The starting design is a nanobody that sits across the helices of a tetratricopeptide repeat protein from Cyanophyceae. Its three binding loops, CDR1, CDR2 and CDR3, all reach the target. Every structure and effect described here is a computational prediction, assessed where the two proteins meet, and none has been measured.

Target sequence: IEDYNQAIRLDSNYALAYNNRGIARHDLGDLEAAIEDYNQAIRLDSNYAHAYYNRGIAYRQLGEKAKALDSFRQAATLYQQQGRTEDYQDARNRIRELQE

Starting nanobody: QVQLVESGGGLVQAGGSLRLACIASGRTLYIYAMAWFRQAPGKEREFVAAIRWSSGSTYYGESVKGRFTISRDNAKNTVYLQMNRLKPEDTAVYFCAARWLPGRGADDPRGYQFWGQGTQVTVSS

Modelled complex:
Amino acid sequence: IEDYNQAIRLDSNYALAYNNRGIARHDLGDLEAAIEDYNQAIRLDSNYAHAYYNRGIAYRQLGEKAKALDSFRQAATLYQQQGRTEDYQDARNRIRELQE
Amino acid sequence: QVQLVESGGGLVQAGGSLRLACIASGRTLYIYAMAWFRQAPGKEREFVAAIRWSSGSTYYGESVKGRFTISRDNAKNTVYLQMNRLKPEDTAVYFCAARWLPGRGADDPRGYQFWGQGTQVTVSS
Repeated sequence: IEDYNQAIRLDSNYALAYNNRGIARHDLGDLEAAIEDYNQAIRLDSNYAHAYYNRGIAYRQLGEKAKALDSFRQAATLYQQQGRTEDYQDARNRIRELQE
Repeated sequence: QVQLVESGGGLVQAGGSLRLACIASGRTLYIYAMAWFRQAPGKEREFVAAIRWSSGSTYYGESVKGRFTISRDNAKNTVYLQMNRLKPEDTAVYFCAARWLPGRGADDPRGYQFWGQGTQVTVSS
């Protein structure tokens, strides 16, 4: 049981690691590679709201308005479900800006 | 993409106060948080304070807690650092930083995408 619990924690650490590498690639301007890492973080932990939010920023920078909206809406839903009111407000702001 | 310009540094006697300002320009609508870091000669960069842009929630490094206050004026795209009861150990170049992307901790410089040029603060005894 303890080994199983450790494996689950390591999988969660992998999702965090992919998101953080995505941020690094994003900072270098490699937006497509960043999105690949955010997508991998989401595959490993579909409730990791920051990855959806960061993917939304990347899609926005690429001019992919529909994909950015979808990503921010997913982030907003998760932030609200997780009680993360400040992050929820930020995601809603991003959605509002895209729809104007 | 975001440009940051610090001001308000200078020379002050121990026990004194200074107020730093950092004006952001460019794509500021995406700002998630802004922060101050400092670097003294021969030392590693140290986290000072951060503020969430939307909510105004604040975070402080242990060495400055209770003495420094970070605040923001969203209409002016400006973040401030009020520094009270200054000590010679506070002598450093103070850098403003901004981030678009959550995930890394508020005190992790790797989480910040945009940096100012820095302003010198010197505290004499």

Residues are numbered sequentially along each chain, without an antibody numbering scheme. In CDR2, Arg52 forms salt bridges with the target's acidic Glu86, Asp87 and Asp90, and nearby serines add hydrogen bonds. In CDR3, Leu101 rests against the target's Ile23, His26, Asn54 and Ile57. CDR1 reaches target Arg60, Asp87 and Arg94. This design serves as the current lead, and each candidate is built from, and compared with, whichever design holds that place.

## Position 55

What happens with Ser55→Tyr in CDR2? The predicted stability of the complex is essentially unchanged. Serine touches and hydrogen-bonds to target Glu86, while tyrosine bonds to it through the backbone and reaches on to target Gln89. The binder's Gly56 gains a backbone bond to Glu86, but its Arg52 loses the salt bridge there. Gains and losses appear to cancel, and the current lead stays.

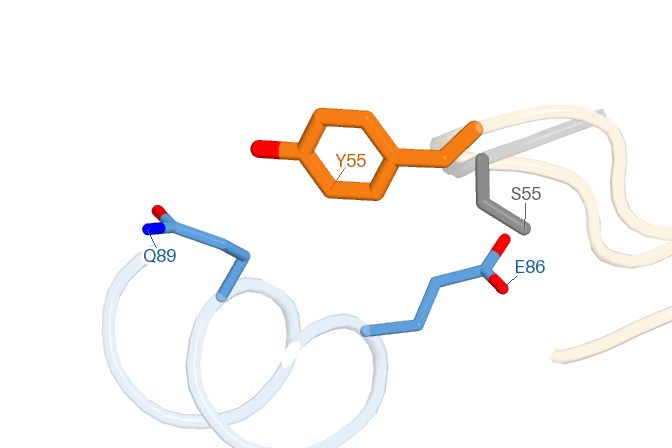
Ser55→Tyr beside target Glu86 and Gln89, with the old side chain in gray, the new one in orange and target residues in blue. Dashes in these pictures mark polar contacts in a single prediction; the text goes by what most predictions agree on, which may be fewer bonds.

## Positions 55 and 102

What if Ser55→Tyr comes with Pro102→Ala in CDR3? The pair is predicted to stabilize the complex, and both mutations enter the current lead. Tyr55 now lies along target Thr85, Glu86 and Gln89. Ala102 keeps proline's contact with target His50 and Tyr53 and its backbone hydrogen bond to Asn54. Since tyrosine alone makes little difference, alanine probably matters, alone or with it, perhaps because removing the proline ring lets the loop settle.

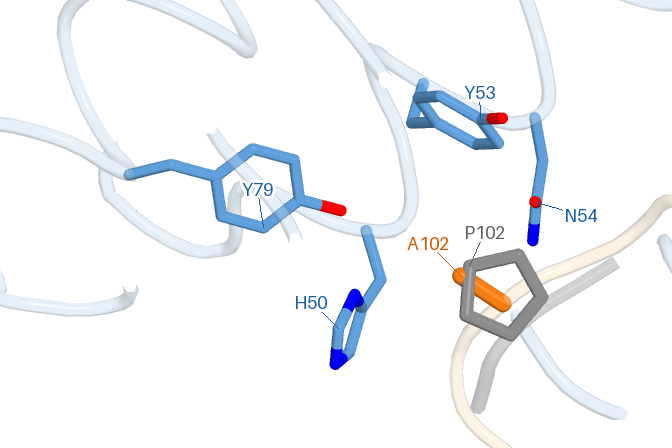
Pro102→Ala with target His50, Tyr53, Asn54 and Tyr79.

## Position 104

How does Arg104→Gln in CDR3 fare? It is computed to be unfavorable and is dropped. Arginine lies against target Asn20, whereas the shorter, uncharged glutamine touches Ile23 and hydrogen-bonds to Tyr4. These contacts do not readily explain the setback.

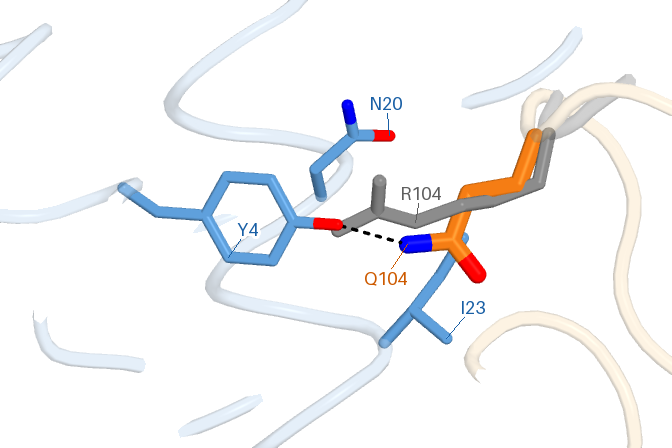
Arg104→Gln near target Tyr4, Asn20 and Ile23.

## Positions 52 and 101

What follows from Arg52→Phe together with Leu101→Asp? The combination is predicted to destabilize the complex severely, leaving no reliable placement for the nanobody. Phenylalanine cannot replace arginine's salt bridges to the target's acidic cluster, and aspartate would bring a charge to the target's nonpolar Ile23 and Ile57. Either could be responsible.

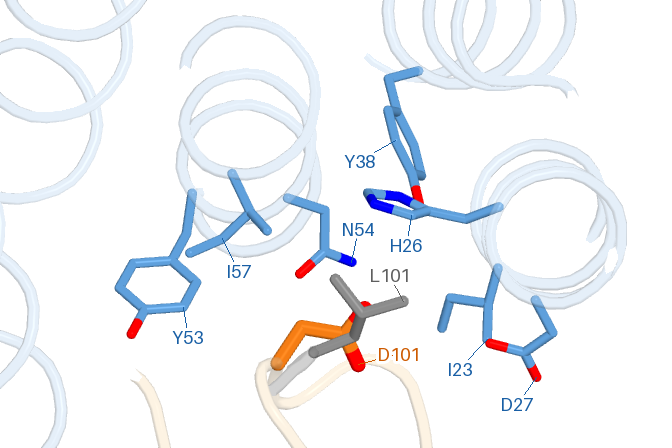
Leu101→Asp, overlaid on the earlier design's pose, among target Ile23, His26, Asn54, Ile57 and their neighbors.

## Positions 52 and 55

What is the effect of Arg52→Lys with Tyr55→Thr? This candidate is computed to be strongly unfavorable. Lysine keeps the salt bridges to target Asp87 and Asp90 but loses Glu86, and threonine touches Glu86 without reaching Thr85 or Gln89. New CDR1 contacts with target Asp90 and Arg94 do not compensate. Arginine's broad charged tip may suit the cluster better than lysine's amine, though the loss of the tyrosine ring could matter too.

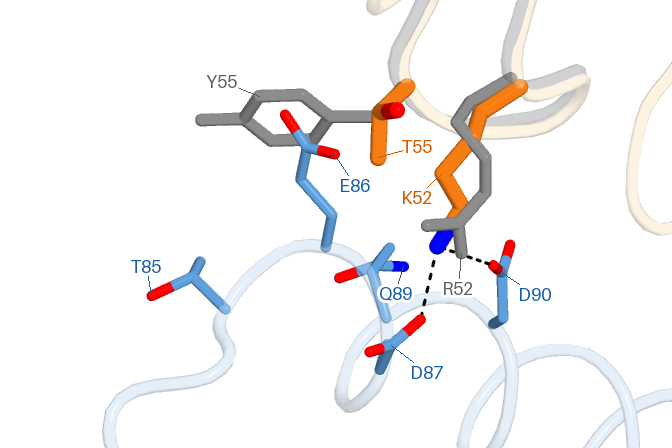
Arg52→Lys and Tyr55→Thr facing target Thr85, Glu86, Asp87, Gln89 and Asp90.

## Positions 55 and 101

How does the complex respond to Tyr55→Phe and Leu101→Arg? A large destabilization is predicted, and the binding arrangement becomes uncertain. Phenylalanine retains the ring that lies along target Thr85, Glu86 and Gln89. Arginine, however, puts a long, charged side chain where leucine meets the target's isoleucines. That makes it the likelier cause, although neither mutation is tested alone.

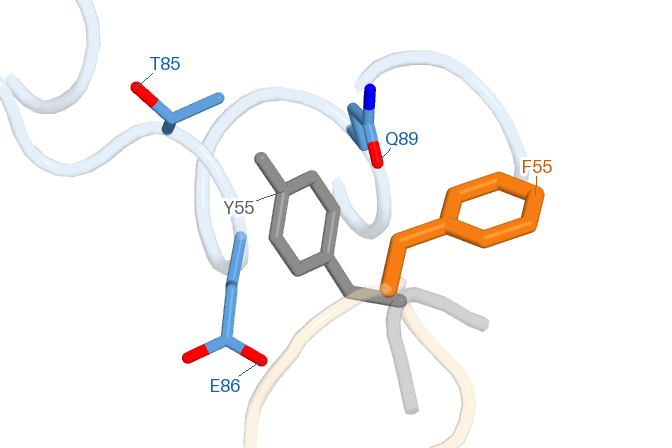
Tyr55→Phe, superimposed on the earlier design's pose, beside target Thr85, Glu86 and Gln89.

## Position 32

What does Tyr32→Ile do in CDR1? It is computed to be favorable, and the current lead takes it on. Tyrosine touches target Tyr53 and hydrogen-bonds to Asp87, while isoleucine gives up that bond and rests against Asp90. The binder's Tyr30 gains contact with target Arg94, and its Gln113 fits less closely against Asp27. A compact hydrophobic side chain may simply fit this space better, enough to outweigh a hydrogen bond.

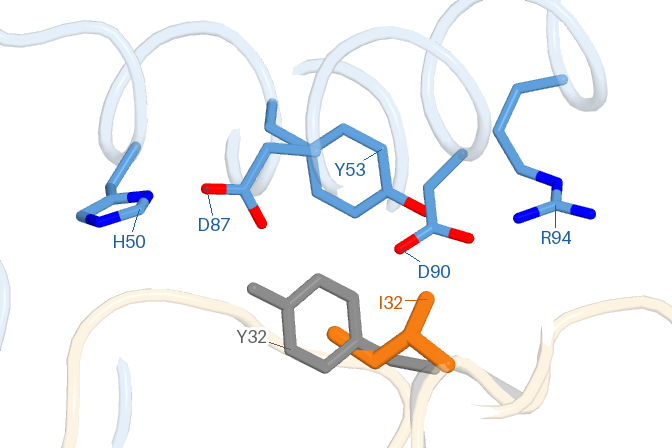
Tyr32→Ile amid target His50, Tyr53, Asp87, Asp90 and Arg94.

## Positions 32 and 101

Where do Ile32→Thr and Leu101→Val take the design? They are predicted to destabilize the complex greatly, and no dependable docking emerges. Threonine offers less nonpolar surface where isoleucine meets target Asp90. Valine is still hydrophobic but may be too short to span the patch from target Ile23 to Ile57. Their separate effects are unknown, but even modest substitutions can add up to a large loss.

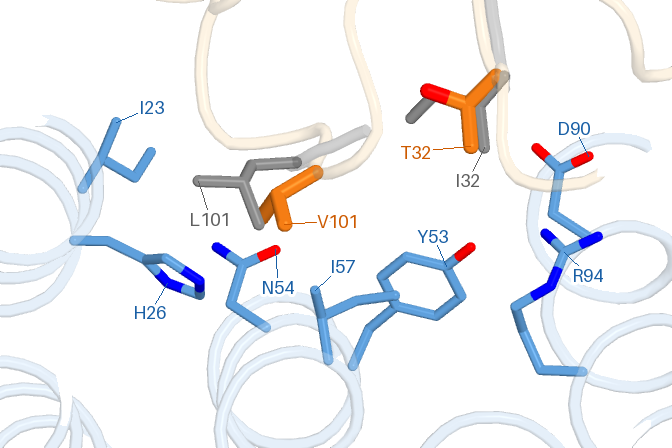
Leu101→Val and Ile32→Thr, placed on the earlier design's pose, with target residues including Ile23, Ile57 and Asp90.

## Positions 30 and 52

What comes of pairing Tyr30→Arg with Arg52→Gln? The result is computed to be highly unfavorable, with the nanobody's position unresolved. Tyr30 lies against target Arg60 and Arg94, so an arginine there could be repelled. Glutamine at 52 can make hydrogen bonds but lacks the charge for salt bridges with the target's acids. Both mutations plausibly weaken the charge match.

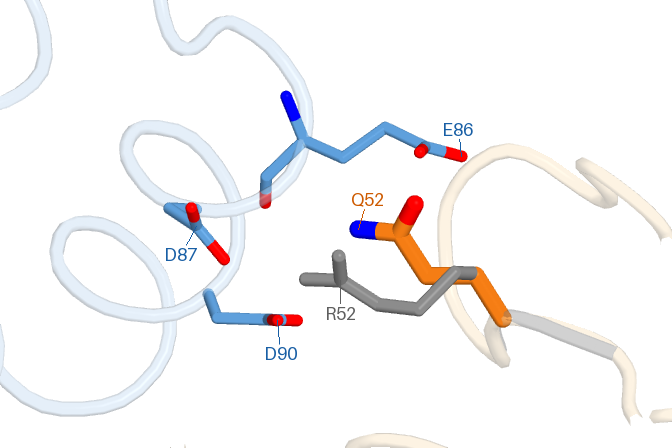
Arg52→Gln, laid over the earlier design's pose, facing target Glu86, Asp87 and Asp90.

## Positions 54 and 100

How do Ser54→Val and Trp100→Gln perform together? The complex is predicted to be much less stable, and the candidate has no trustworthy bound arrangement. Valine lacks the hydroxyl with which serine can bond to target Asp90. Glutamine removes the broad ring system that rests against target Gln61. Either loss might unsettle the interface.

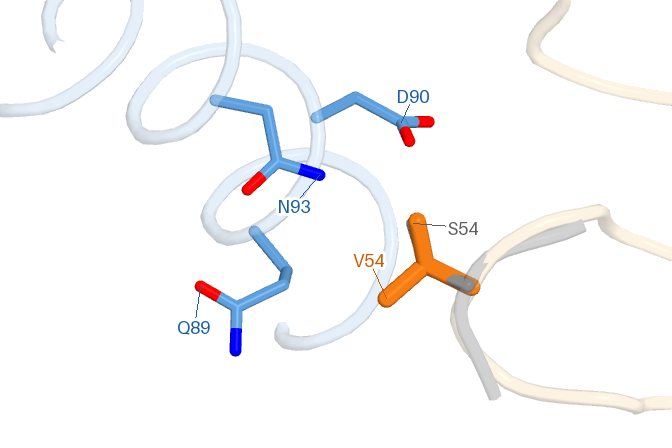
Ser54→Val, set onto the earlier design's pose, near target Gln89, Asp90 and Asn93.

## Positions 104 and 113

What happens when CDR3 receives Arg104→Phe and Gln113→Ala? The two are predicted to stabilize the complex, and both are carried into the current lead. In the preceding model Arg104 touches target Asn20 and hydrogen-bonds to Tyr4, whereas phenylalanine lies across Asn20 and Ile23. Ala113 trades a hydrogen bond with target Asp27 for simple contact. Elsewhere, the binder's Tyr59 gains a bond to target Glu86, and its Tyr30 eases away from Arg94. Covering Ile23 with a nonpolar ring may help in a way that glutamine at 104 does not, but the credit belongs to the pair.

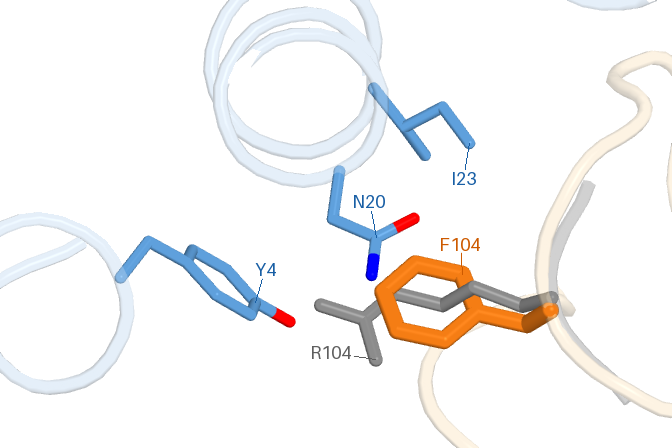
Arg104→Phe beside target Tyr4, Asn20 and Ile23.

## Position 57

What difference does Ser57→Glu make in CDR2? It is computed to be unfavorable. Serine hydrogen-bonds to target Glu86, while glutamate places a second negative charge beside it. The binder's Arg52 and Tyr59 also lose their bonds to Glu86, and its Ser54 loses one to Asn93. Repulsion probably disturbs this network by more than a few new contacts can repay.

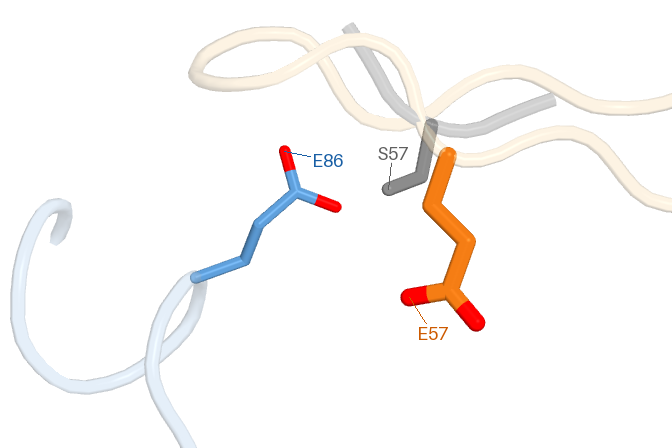
Ser57→Glu next to target Glu86.

## Positions 30 and 54

How does a candidate with Tyr30→Ile and Ser54→Gly compare? It is predicted to destabilize the complex. In the current lead, Tyr30 only grazes target Arg60, Arg94 and Glu97, while Ser54 touches Gln89 and hydrogen-bonds to Asn93. Neither replacement keeps a consistent contact, and the binder's Tyr59 and Ala113 lose theirs too. Its Trp100 engages more of the target, including His26, Asp27 and Ile57, but apparently not enough to compensate.

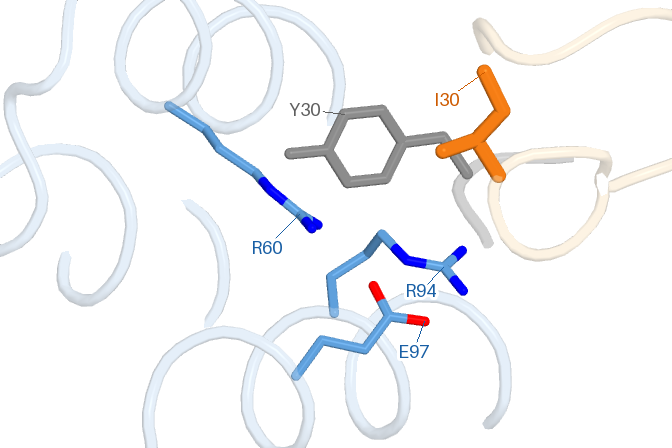
Tyr30→Ile near target Arg60, Arg94 and Glu97.

## Positions 100 and 113

What results from Trp100→His with Ala113→Asn? This pairing is computed to be very unfavorable. Tryptophan rests against target Gln61, but the smaller histidine merely brushes Tyr53, Ile57 and Gln61. Asparagine keeps contact with target Asp27 and adds a hydrogen bond. Losing the large aromatic surface is a plausible cause, though the polar side chain at 113 may carry its own cost.

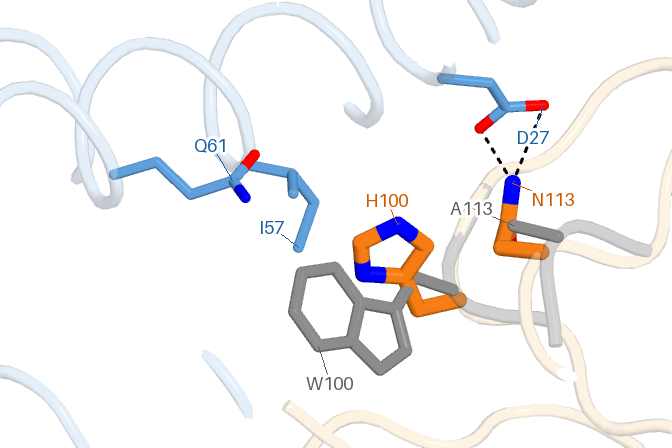
Trp100→His and Ala113→Asn with target Asp27, Ile57 and Gln61.

## Positions 57 and 104

What do Ser57→Thr and Phe104→Gly do to the interface? They are predicted to destabilize the complex sharply. Threonine preserves the hydrogen bond to target Glu86, although the binder's Arg52 and Tyr59 lose theirs. Glycine leaves target Ile23 and hardly reaches Asn20. The missing ring may explain much of the loss, but threonine's extra methyl could also disturb CDR2.

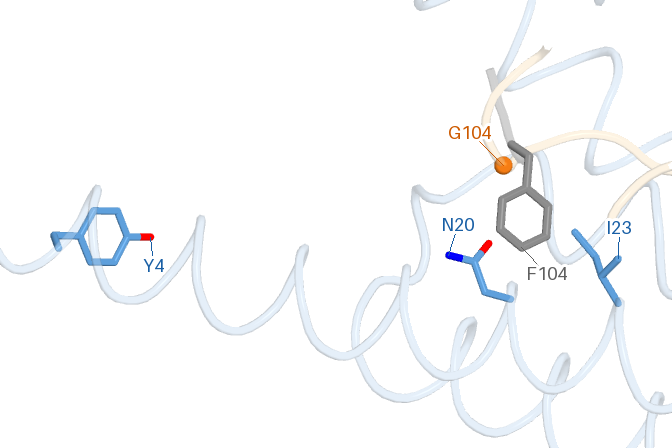
Phe104→Gly near target Tyr4, Asn20 and Ile23.

## Aspartate at position 32

How does Ile32→Asp turn out? On its own, it is computed to be strongly unfavorable. Isoleucine here nestles against target Tyr53 and Asp90. Aspartate gives up that fit and brings its negative charge close to Asp90, while the binder's Ala113 loses touch with target Asp27. Repulsion and lost nonpolar contact probably act together.

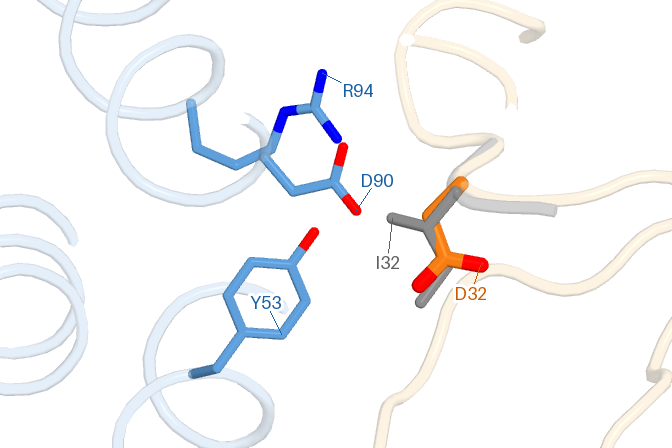
Ile32→Asp beside target Tyr53, Asp90 and Arg94.

## The resulting design

The best design overall carries Tyr32→Ile, Ser55→Tyr, Pro102→Ala, Arg104→Phe and Gln113→Ala. Its complex is predicted to be far more stable than the starting one, and its interface is modelled with confidence.

Final nanobody: QVQLVESGGGLVQAGGSLRLACIASGRTLYIIAMAWFRQAPGKEREFVAAIRWSYGSTYYGESVKGRFTISRDNAKNTVYLQMNRLKPEDTAVYFCAARWLAGFGADDPRGYAFWGQGTQVTVSS

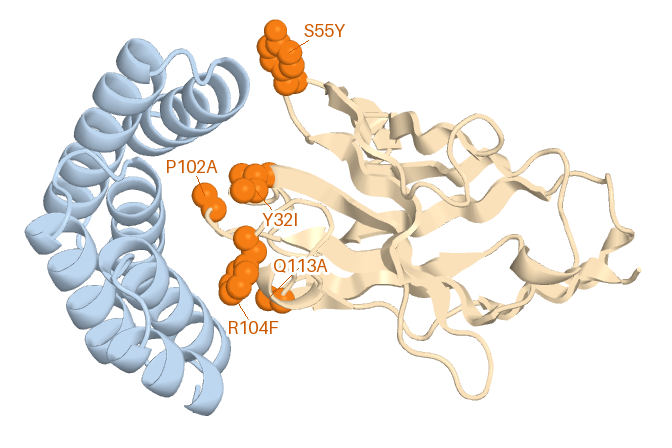
The whole final complex, with the target in pale blue, the binder in pale orange and side chains that differ from the start as orange spheres.

## What this target wants

At the target's acidic Glu86, Asp87 and Asp90, the predictions favor arginine at binder position 52, supported by hydrogen bonds from Ser57 and Tyr59 to Glu86. Nearby, the binder's Ser54 bonds to target Asn93, and its Tyr55 lies along Thr85 and Glu86. At binder position 32, they favor a compact hydrophobic side chain, isoleucine, against target Tyr53 and Asp90.

Along CDR3, the predictions favor nonpolar side chains of the appropriate size: Leu101 on the target's Ile23 and Ile57 patch, Trp100 against Gln61, and Phe104 across Asn20 and Ile23. Alanine serves at 102, where the backbone bonds to target Asn19 and Asn54, and at 113, beside target Asp27.

The clearest things to avoid are acidic side chains at binder positions 32 and 57 and glutamine at 104, each computed to be unfavorable alone. Replacing Arg52, Trp100 or Leu101 also accompanies large predicted losses, though always alongside a second mutation, so the case for keeping each is less direct.